# Changing an antibody Fv against a PylC N-terminal domain-containing protein

The target is a PylC N-terminal domain-containing protein, possibly just one domain of it. Its site centres on the end of a helix, the following loop and the start of a strand.

Target sequence: MIVLITAASTAKAYQVKGTITAGEILLGDYEELPQVMINAGKMIILPSPKSAAYIHEMLALCLDKNITVIYPLRNIEMQLLKEAQLLYDEYGININYVADGL

Starting antibody Fv: VH: QVQLVQSGAEVKKPGASVKVSCKGSGYTFTKHALHWVRQAPGQRLEWIGEILPKYGQAYYNQKFKGRVTLTVDISASTAYMELSSLRSEDTAVYYCARLNRVSDTIAYLDVWGQGTLVTVSS VL: DVVMTQSPLSLPVTPGEPASISCRSSQSLVHSDGNNPLNWYLQKPGQSPQLLIYGASNRFSGVPDRFSGSGSGTDFTLKISRVEAEDVGVYYCMQTFSEPLTFGQGTKVEIK

Structure prediction before any mutation:
């Protein structure tokens, strides 16, 4: 079970990571990330929520990386993924929301 | 000294509800998920669910869907588990436990409360 | 759900002798970095569980070195090199690979 936490460039991503119990944590962001973390497989580059194809691009990424749980931390990510809840459920991908989005 | 201190034993009739408290001290309460686990007499430990205290977000074992509610009071560093529509098979010791995550792939429950016996009898 | 199966369920031991407890999971617990999120707990009589081993093989702080864990994938072992009277109780394996978190049936270690 791979768990994706978004907004990896922010302190909130690490705060949320510390509270997650099960699975393997993968951090990601559409904003700039340290290359050393990407090269180590600890972080991944995410589609921008400004992309018209965001929902499809993120779904394809989750399937390619075997991600089954997403913690979207930015409000724009939460809004977009809520619209796609049924689609993601169909592929066995859970979207877990936390309060106080970025 | 990290501690989790639970409320005292409860005796309930079938169909009632119970609310067990768990007060954390000696650590930053909002930095750790808090888990609830029960143990019926002579049975294995059974996971009920977890709550993220900073956000108030809870996640539940499907087995307890619709009967359990996890909440927190951050200002009191206290978590609560409420179990409704009690049955005799809910007689168990209920524990709270703190999660510690040490890497991307390793997490464990490191500190446990003393347990709260809930007895459901007619 | 990941099913955890322990053996033996009852283990009478003479003090000073070794003990070995097996735990098997219904699916592999290995993550991409090679770590196995399998934990071992001891529940002494009348007490809450206490952590002994995390990540299959790492002793938790303050745990005596007579306790060791090993294994990977689906098969895991807890060993006690020399059992002491204070080691009596029920030993549980538990996984944090996926939710729901699941425990083995327990192995009751007692002095014979």
């Amino acid at each position: 079970m791979i768990v994706l936490i978004t907004a990896a460039s922010t302190a909130k991503a690490y705060q949320v990571k510390g509270t997650i119990t099960a699975g393997e944590i993968l951090l990601g962001d559409y904003e700039e990330l340290p290359q050393v973390m990407i090269n180590a497989g600890k972080m991944i580059i995410l589609p921008s929520p400004k992309s018209a194809a965001y929902i499809h691009e993120m779904l394809a990424l989750c399937l390619d990386k075997n991600i089954t749980v997403i913690y979207p931390l930015r409000n724009i990510e939460m809004q977009l993924l809520k619209e796609a809840q049924l689609l993601y459920d169909e592929y066995g991908i859970n979207i877990n929301y936390v309060a106080d989005g970025l | 000294q990290v501690q989790l201190v639970q409320s005292g034993a409860e005796v309930k009739k079938p169909g009632a509800s119970v609310k067990v408290s768990c007060k954390g001290s000696g650590y930053t309460f909002t930095k750790h998920a808090l888990h609830w686990v029960r143990q019926a007499p002579g049975q294995r430990l059974e996971w009920i669910g977890e709550i993220l205290p900073k956000y108030g977000q809870a996640y539940y074992n499907q087995k307890f869907k619709g009967r359990v509610t996890l909440t927190v009071d951050i200002s009191a560093s206290t978590a609560y588990m409420e179990l409704s529509s009690l049955r005799s098979e809910d007689t168990a010791v209920y524990y709270c436990a703190r999660l510690n995550r040490v890497s991307d792939t390793i997490a464990y429950l490191d500190v446990w409360g003393q347990g709260t016996l809930v007895t459901v009898s007619s | 759900d990941v099913v955890m199966t322990q053996s033996p369920l009852s283990l009478p031991v003479t003090p000073g002798e070794p003990a070995s407890i097996s735990c098997r999971s219904s699916q592999s617990l290995v993550h991409s970095d090679g770590n196995n999120p399998l934990n071992w707990y001891l529940q002494k009589p009348g007490q809450s569980p206490q952590l002994l081993i995390y990540g299959a093989s790492n002793r938790f702080s303050g745990v005596p070195d007579r306790f060791s864990g090993s294994g990977s994938g689906t098969d895991f072992t807890l060993k006690i090199s020399r059992v002491e009277a204070e080691d009596v109780g029920v030993y549980y394996c538990m996984q944090t690979f996926s939710e729901p978190l699941t425990f083995g049936q327990g192995t009751k270690v007692e002095i014979k």

Binder residues carry H: for the heavy chain or L: for the light chain, and unprefixed residues belong to the target. Numbering runs sequentially along each chain, following no antibody scheme. All structures and outcomes here are computed predictions, and no binding has been measured.

The site runs from helical Gln15–Thr19 through the Ile20–Gly23 loop to strand residues Glu24 and Ile25, with Met1, Lys42, Tyr71, Asn96, Val98 and Ala99 around it. Each round changes the incumbent, the best design so far.

## Round 1: H:Asp104 to Thr

Problem: What happens when H:Asp104 in CDR-H3 becomes Thr?

Solution: Computed binding goes down sharply, and the starting design stays. Asp forms salt bridges with target Lys17 and Lys42, and its backbone hydrogen-bonds to that of Ile25. The variant cannot be placed reliably, probably because neutral, branched Thr cannot replace the charge pairing.

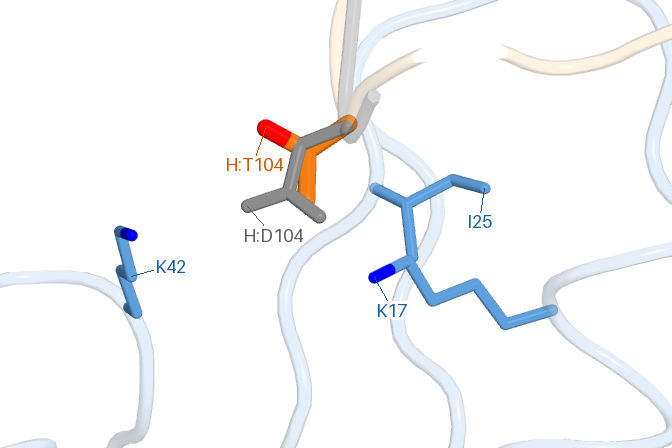
H:Asp104 to Thr, with the old side chain gray, the new one orange, and target Lys17, Ile25 and Lys42 blue. Here and below, any dashes link polar atoms that lie close in one sampled model; the text counts only contacts that most of the models share.

## Round 2: L:Asn36 to Ser

Problem: How does L:Asn36 to Ser in CDR-L1 fare?

Solution: It scores above the starting design and becomes the incumbent. Neither residue touches the target consistently, though H:Asp104 gains packing against Ile25. The smaller side chain may act indirectly, but the contacts do not show how.

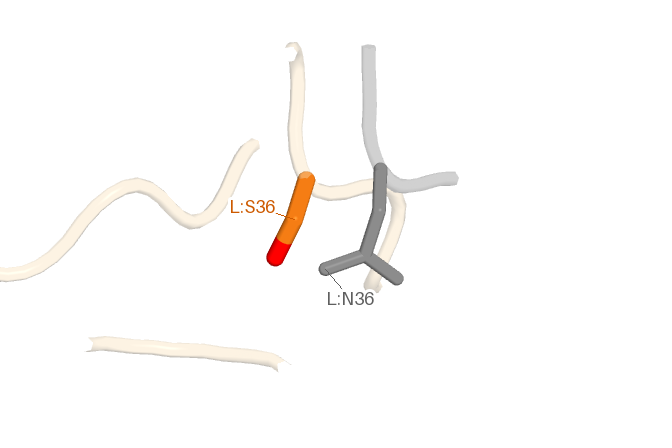
L:Asn36 to Ser, with no target residue near enough to draw.

## Round 3: L:His31 to Arg

Problem: What follows from changing L:His31 in CDR-L1 to Arg?

Solution: Computed binding goes down, so His stays. His rests against target Gly23 and Glu24. Although Arg could in principle pair with Glu24, the binder adopts a different pose, in which Arg lies against Glu83 and hydrogen-bonds to its backbone.

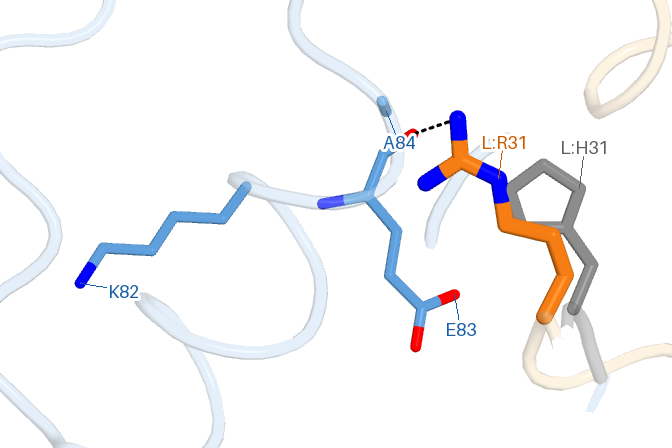
L:His31 to Arg near target Lys82, Glu83 and Ala84, with the old binder laid onto the new pose.

## Round 4: H:Arg101 to Leu

Problem: Where does H:Arg101 to Leu in CDR-H3 leave the design?

Solution: It scores far below the incumbent and is dropped. Arg lies along target Lys17, Gly18 and Ile25 while hydrogen-bonding to the backbone of Ile20, Thr21 and Gly23. A Leu side chain cannot donate such bonds, which likely explains why no dependable pose emerges.

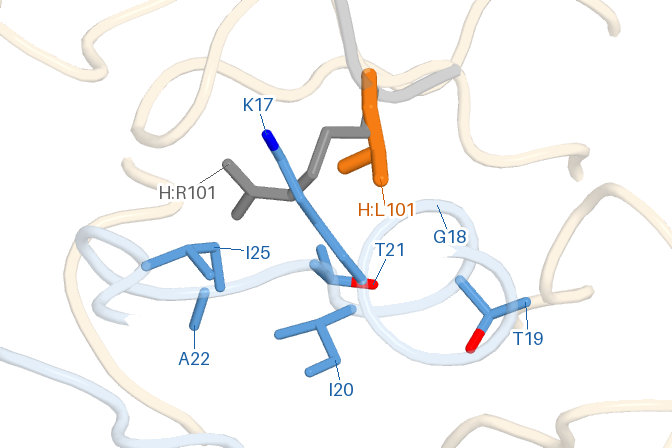
H:Arg101 to Leu, laid onto the earlier pose beside target Lys17 through Ala22 and Ile25.

## Round 5: H:Arg101 to Val

Problem: What does H:Arg101 to Val do?

Solution: Computed binding goes down steeply, and Arg remains. The binder shifts to another pose, where Val touches target Lys42 and none of Arg's partners. A short, nonpolar side chain seems unable to hold the target loop.

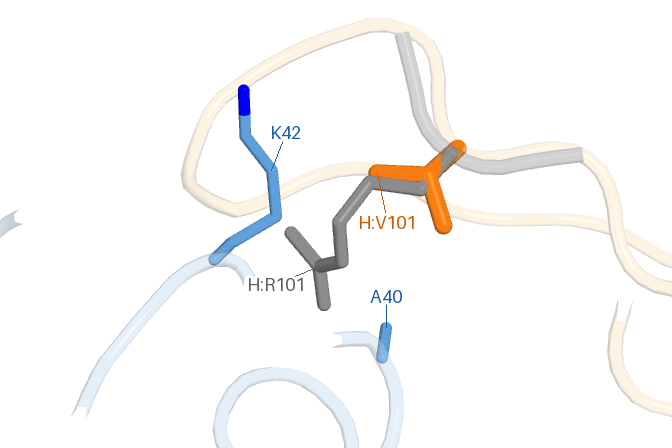
H:Arg101 to Val near target Ala40 and Lys42, with the old binder superimposed on the new pose.

## Round 6: H:Lys31 to His

Problem: How does H:Lys31 to His in CDR-H1 compare with the incumbent?

Solution: It scores below and is set aside. Both residues only graze target Gly18 and Thr19, and H:Tyr55 gains contact with Ala99. These contacts leave the decline unexplained.

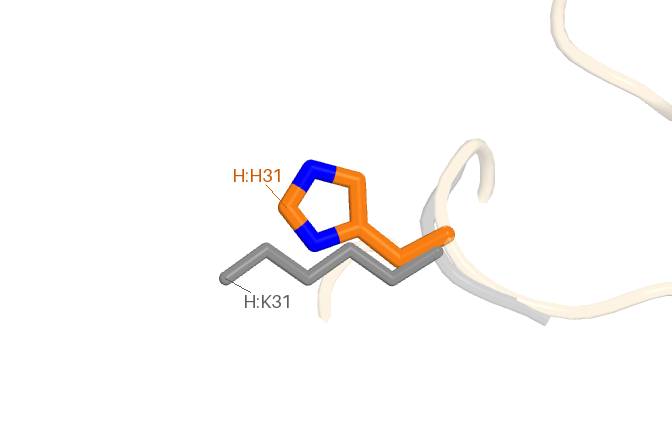
H:Lys31 to His, with no target residue within drawing range.

## Round 7: L:His31 to Tyr

Problem: What is the effect of L:His31 to Tyr?

Solution: Computed binding goes up, and Tyr is carried forward. It keeps the packing of His against target Gly23 and Glu24 and adds a hydrogen bond to the Gly23 backbone. Glycine leaves its backbone accessible, which plausibly suits a flat ring bearing a hydroxyl.

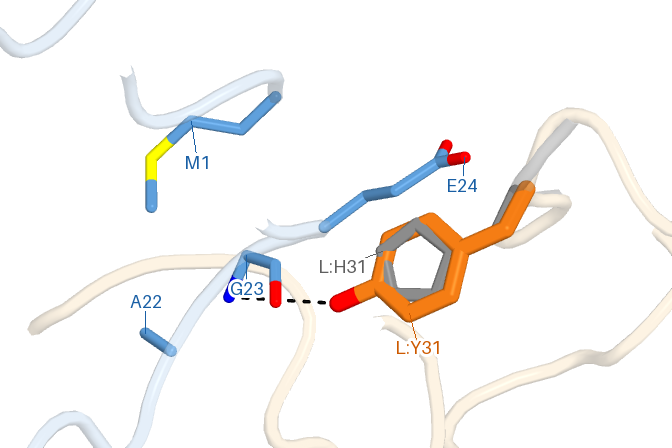
L:His31 to Tyr beside target Met1, Ala22, Gly23 and Glu24.

## Round 8: H:Tyr55 to Trp

Problem: How does the design respond to H:Tyr55 to Trp in CDR-H2?

Solution: The variant scores above the incumbent and replaces it. Tyr touches target Lys12, Val16 and Val98; Trp keeps these and reaches Gln15 and Ala99 too. The larger ring probably covers this partly hydrophobic patch better, outweighing the loss of H:Lys54's hydrogen bond to Gln15.

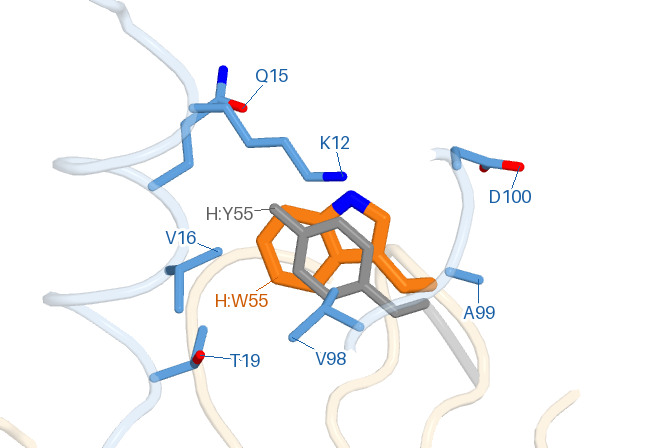
H:Tyr55 to Trp among target residues including Lys12, Gln15, Val16, Val98 and Ala99.

## Round 9: H:His35 to Glu, H:Leu52 to Thr and H:Gln57 to Phe

Problem: What comes of H:His35 to Glu in CDR-H1, with H:Leu52 to Thr and H:Gln57 to Phe in CDR-H2?

Solution: Together they score below the incumbent, and none is kept. Each retains its predecessor's partners: H:Glu35 touches and hydrogen-bonds to target Thr21, H:Thr52 meets Thr19, and H:Phe57 meets Tyr97 and Val98.

Elsewhere H:Lys54 regains its bond to Gln15, but H:Tyr59 loses a bond to the Tyr97 backbone, H:Asp104 its salt bridge with Lys42, and L:Thr96 its contact with Thr21. These scattered losses may explain the result, though no single change can be blamed.

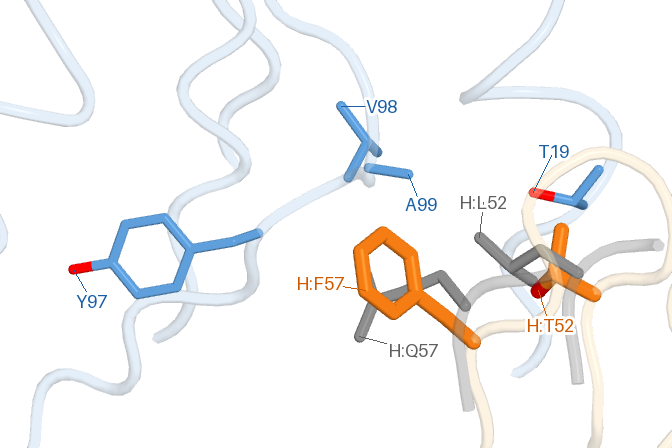
H:Gln57 to Phe and H:Leu52 to Thr, with target Thr19, Tyr97, Val98 and Ala99.

## Round 10: H:Lys31 to Gln, H:Leu52 to Phe and H:Arg101 to Lys

Problem: How do H:Lys31 to Gln, H:Leu52 to Phe and H:Arg101 to Lys fare together?

Solution: Computed binding goes down a long way, and the incumbent stands. H:Gln31 has no consistent contact where Lys grazed the helix, and H:Phe52 still meets target Thr19. H:Lys101 touches Gly18 and Ile20 and bonds to the backbone of Lys17 and Ile20, but lacks Arg's bonds to Thr21 and Gly23.

H:Ala33 and H:Leu99 also lose Thr19, and H:Leu99 loses Ile20, while H:Asp104 gains packing against Lys17. Positive charge alone may not replace Arg's broad guanidinium group, although the accompanying changes leave that uncertain.

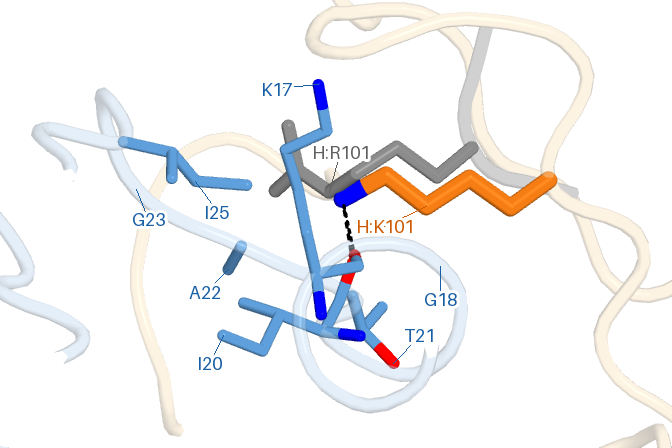
H:Arg101 to Lys, with target Lys17, Gly18, Ile20 through Gly23 and Ile25.

## Round 11: H:Glu50 to Tyr, L:Tyr31 to Val and L:Thr96 to Met

Problem: What results from H:Glu50 to Tyr in CDR-H2, L:Tyr31 to Val in CDR-L1 and L:Thr96 to Met in CDR-L3?

Solution: The combination scores far below the incumbent and is discarded. H:Tyr50 touches target Thr21 but trades Glu's hydrogen bond there for one to Tyr71. L:Val31 keeps Glu24 and loses Gly23, while L:Met96 preserves the Thr21 contact and the backbone bond to Gly23.

H:Leu99 also parts from Ile20, and H:Arg101 from Gly18. The grip on the loop appears to loosen, but each change's share is unknown.

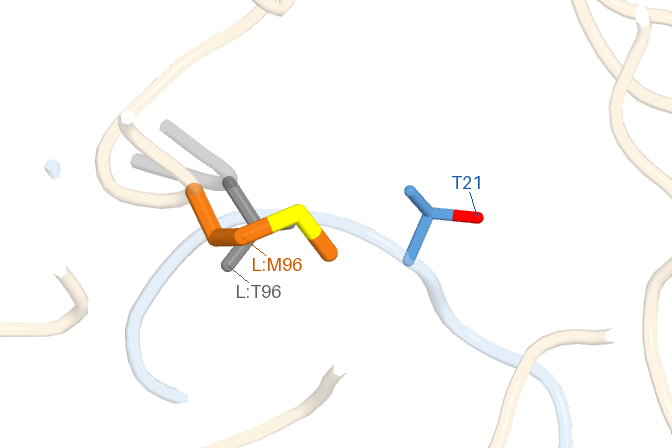
L:Thr96 to Met beside target Thr21.

## Round 12: H:Thr105 to Asp

Problem: Which way does H:Thr105 to Asp in CDR-H3 move the design?

Solution: Computed binding goes down, so Thr stays. Thr sits against target Glu24, whereas Asp hardly reaches it, suggesting repulsion between like charges. H:Leu99 loses Thr19 and Ile20, and H:Arg101 loses Lys17, though H:Gln57 gains a bond to the Ala99 backbone.

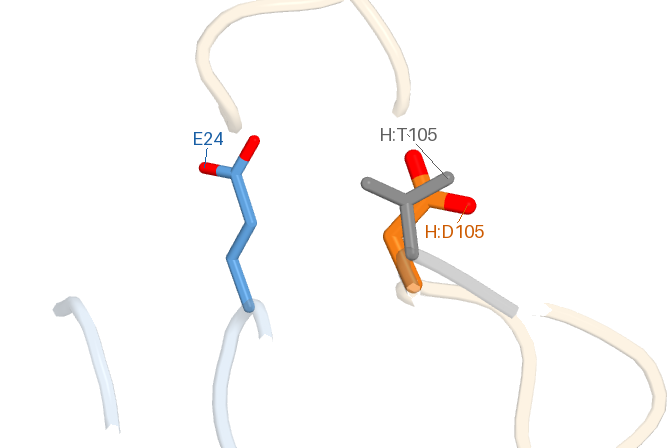
H:Thr105 to Asp beside target Glu24.

## Round 13: H:Leu52 to Ile, H:Lys54 to Leu and L:Phe97 to Gln

Problem: What happens with H:Leu52 to Ile and H:Lys54 to Leu in CDR-H2, plus L:Phe97 to Gln in CDR-L3?

Solution: This set scores above the incumbent, and all three changes carry forward. H:Ile52 still meets target Thr19, and H:Leu54, like Lys, only brushes Gln15. L:Gln97 gives up Phe's contact with Met1 but keeps the backbone bond to Gly23.

H:Ala33 loses Thr19, and H:Trp55 loses Lys12 and Gln15. The contacts do not explain the gain, and this round alone credits no individual change.

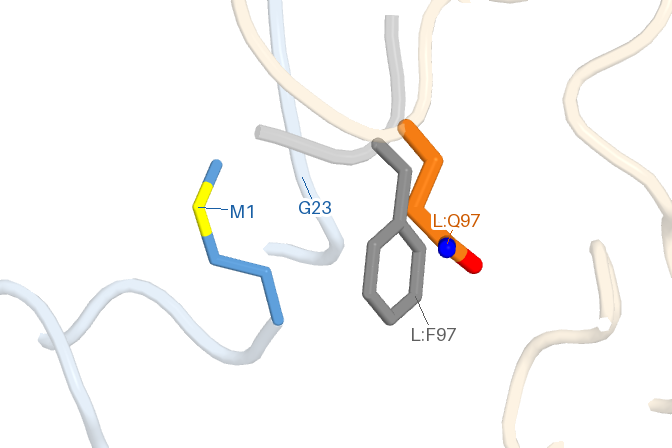
L:Phe97 to Gln, with target Met1 and Gly23.

## Round 14: L:Tyr31 to Arg

Problem: How does L:Tyr31 to Arg turn out?

Solution: Arg scores below Tyr, which is retained. It still lies against target Gly23 and Glu24, but Tyr's hydrogen bond to the Gly23 backbone disappears, as does that of L:Gln97. A positive charge near Glu24 apparently does not compensate.

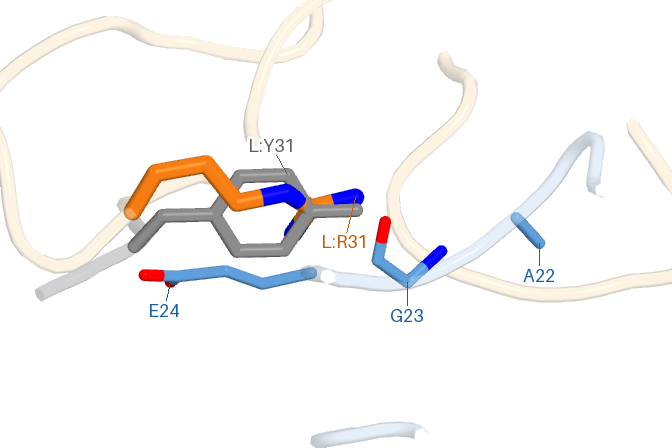
L:Tyr31 to Arg beside target Ala22, Gly23 and Glu24.

## Round 15: L:Tyr31 to Thr

Problem: What does L:Tyr31 to Thr bring?

Solution: Computed binding goes down, leaving the incumbent in place. Thr touches target Glu24 but loses both the packing and the hydrogen bond at Gly23, probably because it is too short. Elsewhere L:Glu99 gains contact with Ala22.

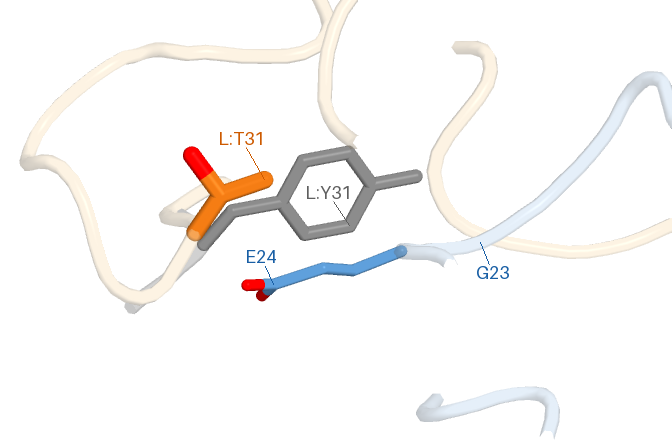
L:Tyr31 to Thr, with target Gly23 and Glu24.

## Round 16: H:Ile52 to Leu

Problem: What is the effect of H:Ile52 to Leu, which restores the starting residue?

Solution: The reversion scores below the incumbent, so Ile stays. Both isomers rest against target Thr19, and the contacts do not distinguish them. Because this change is isolated, it suggests that Ile contributes to the gain in round 13, perhaps through a subtly better fit.

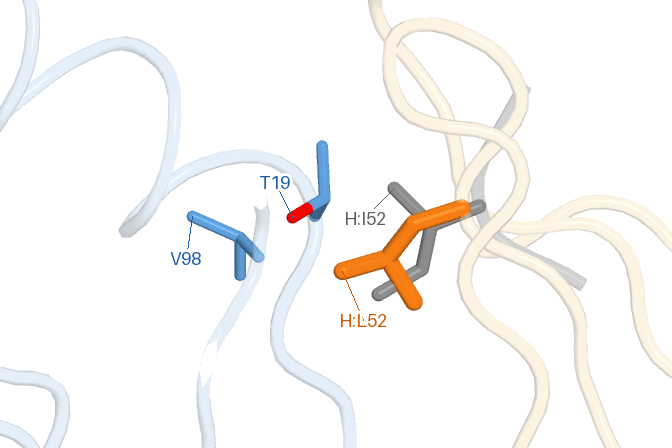
H:Ile52 to Leu near target Thr19 and Val98.

## Round 17: H:Arg101 to Ser

Problem: How does H:Arg101 to Ser fare?

Solution: Computed binding goes down heavily, and Arg is kept. No trustworthy pose is found. Ser is polar, but presumably too short to reproduce Arg's bonds to the backbone of target Ile20, Thr21 and Gly23 or its packing along Lys17, Gly18 and Ile25.

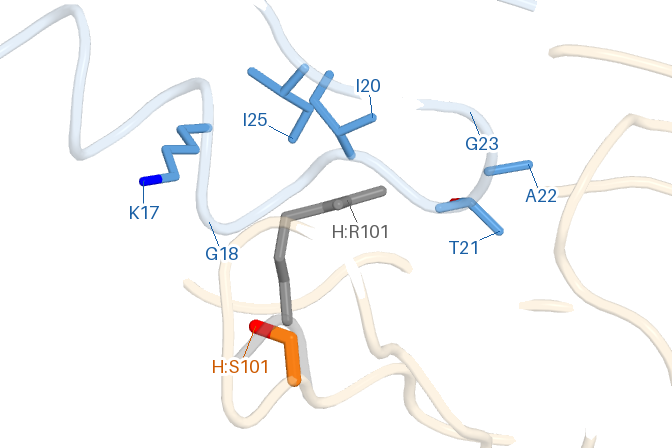
H:Arg101 to Ser, laid onto the earlier pose near target Lys17, Gly18, Ile20 through Gly23 and Ile25.

## The resulting design

The best design overall comes from round 13. It scores far above the start and has a confidently predicted interface. It carries H:Leu52 to Ile, H:Lys54 to Leu, H:Tyr55 to Trp, L:His31 to Tyr, L:Asn36 to Ser and L:Phe97 to Gln.

Final sequence: VH: QVQLVQSGAEVKKPGASVKVSCKGSGYTFTKHALHWVRQAPGQRLEWIGEIIPLWGQAYYNQKFKGRVTLTVDISASTAYMELSSLRSEDTAVYYCARLNRVSDTIAYLDVWGQGTLVTVSS VL: DVVMTQSPLSLPVTPGEPASISCRSSQSLVYSDGNSPLNWYLQKPGQSPQLLIYGASNRFSGVPDRFSGSGSGTDFTLKISRVEAEDVGVYYCMQTQSEPLTFGQGTKVEIK

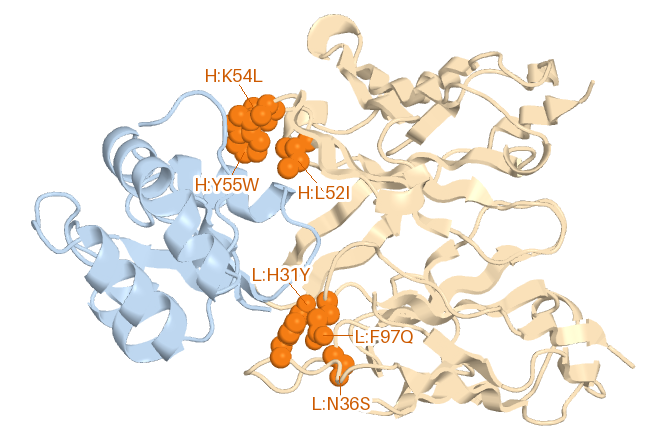
The final complex, with the target pale blue, the binder pale orange and side chains that differ from the start as orange spheres.

## What this target wants from a binder

The predictions favor a binder that hydrogen-bonds to the target's backbone between Ile20 and Ile25. In CDR-H3 they favor H:Arg101, with its long reach and hydrogen-bond donors, acidic H:Asp104 beside Lys17, and neutral H:Thr105 against Glu24. H:His35 and H:Glu50 bond to Thr21, L:Ser32 to Glu24, and the backbones of L:Thr96 and L:Gln97 to Gly23, though none of these five positions is tested alone.

Around that core, they favor the ring and hydroxyl of L:Tyr31 at Gly23, the large aromatic H:Trp55 over Val16, Thr19, Val98 and Ala99, and branched H:Ile52 against Thr19. L:Ser36 is also preferred, despite having no lasting contact.

The changes predicted to be worth avoiding are Leu, Val or Ser in place of H:Arg101, Thr in place of H:Asp104, an acid at H:105 facing Glu24, and Arg or Thr in place of the ring at L:31.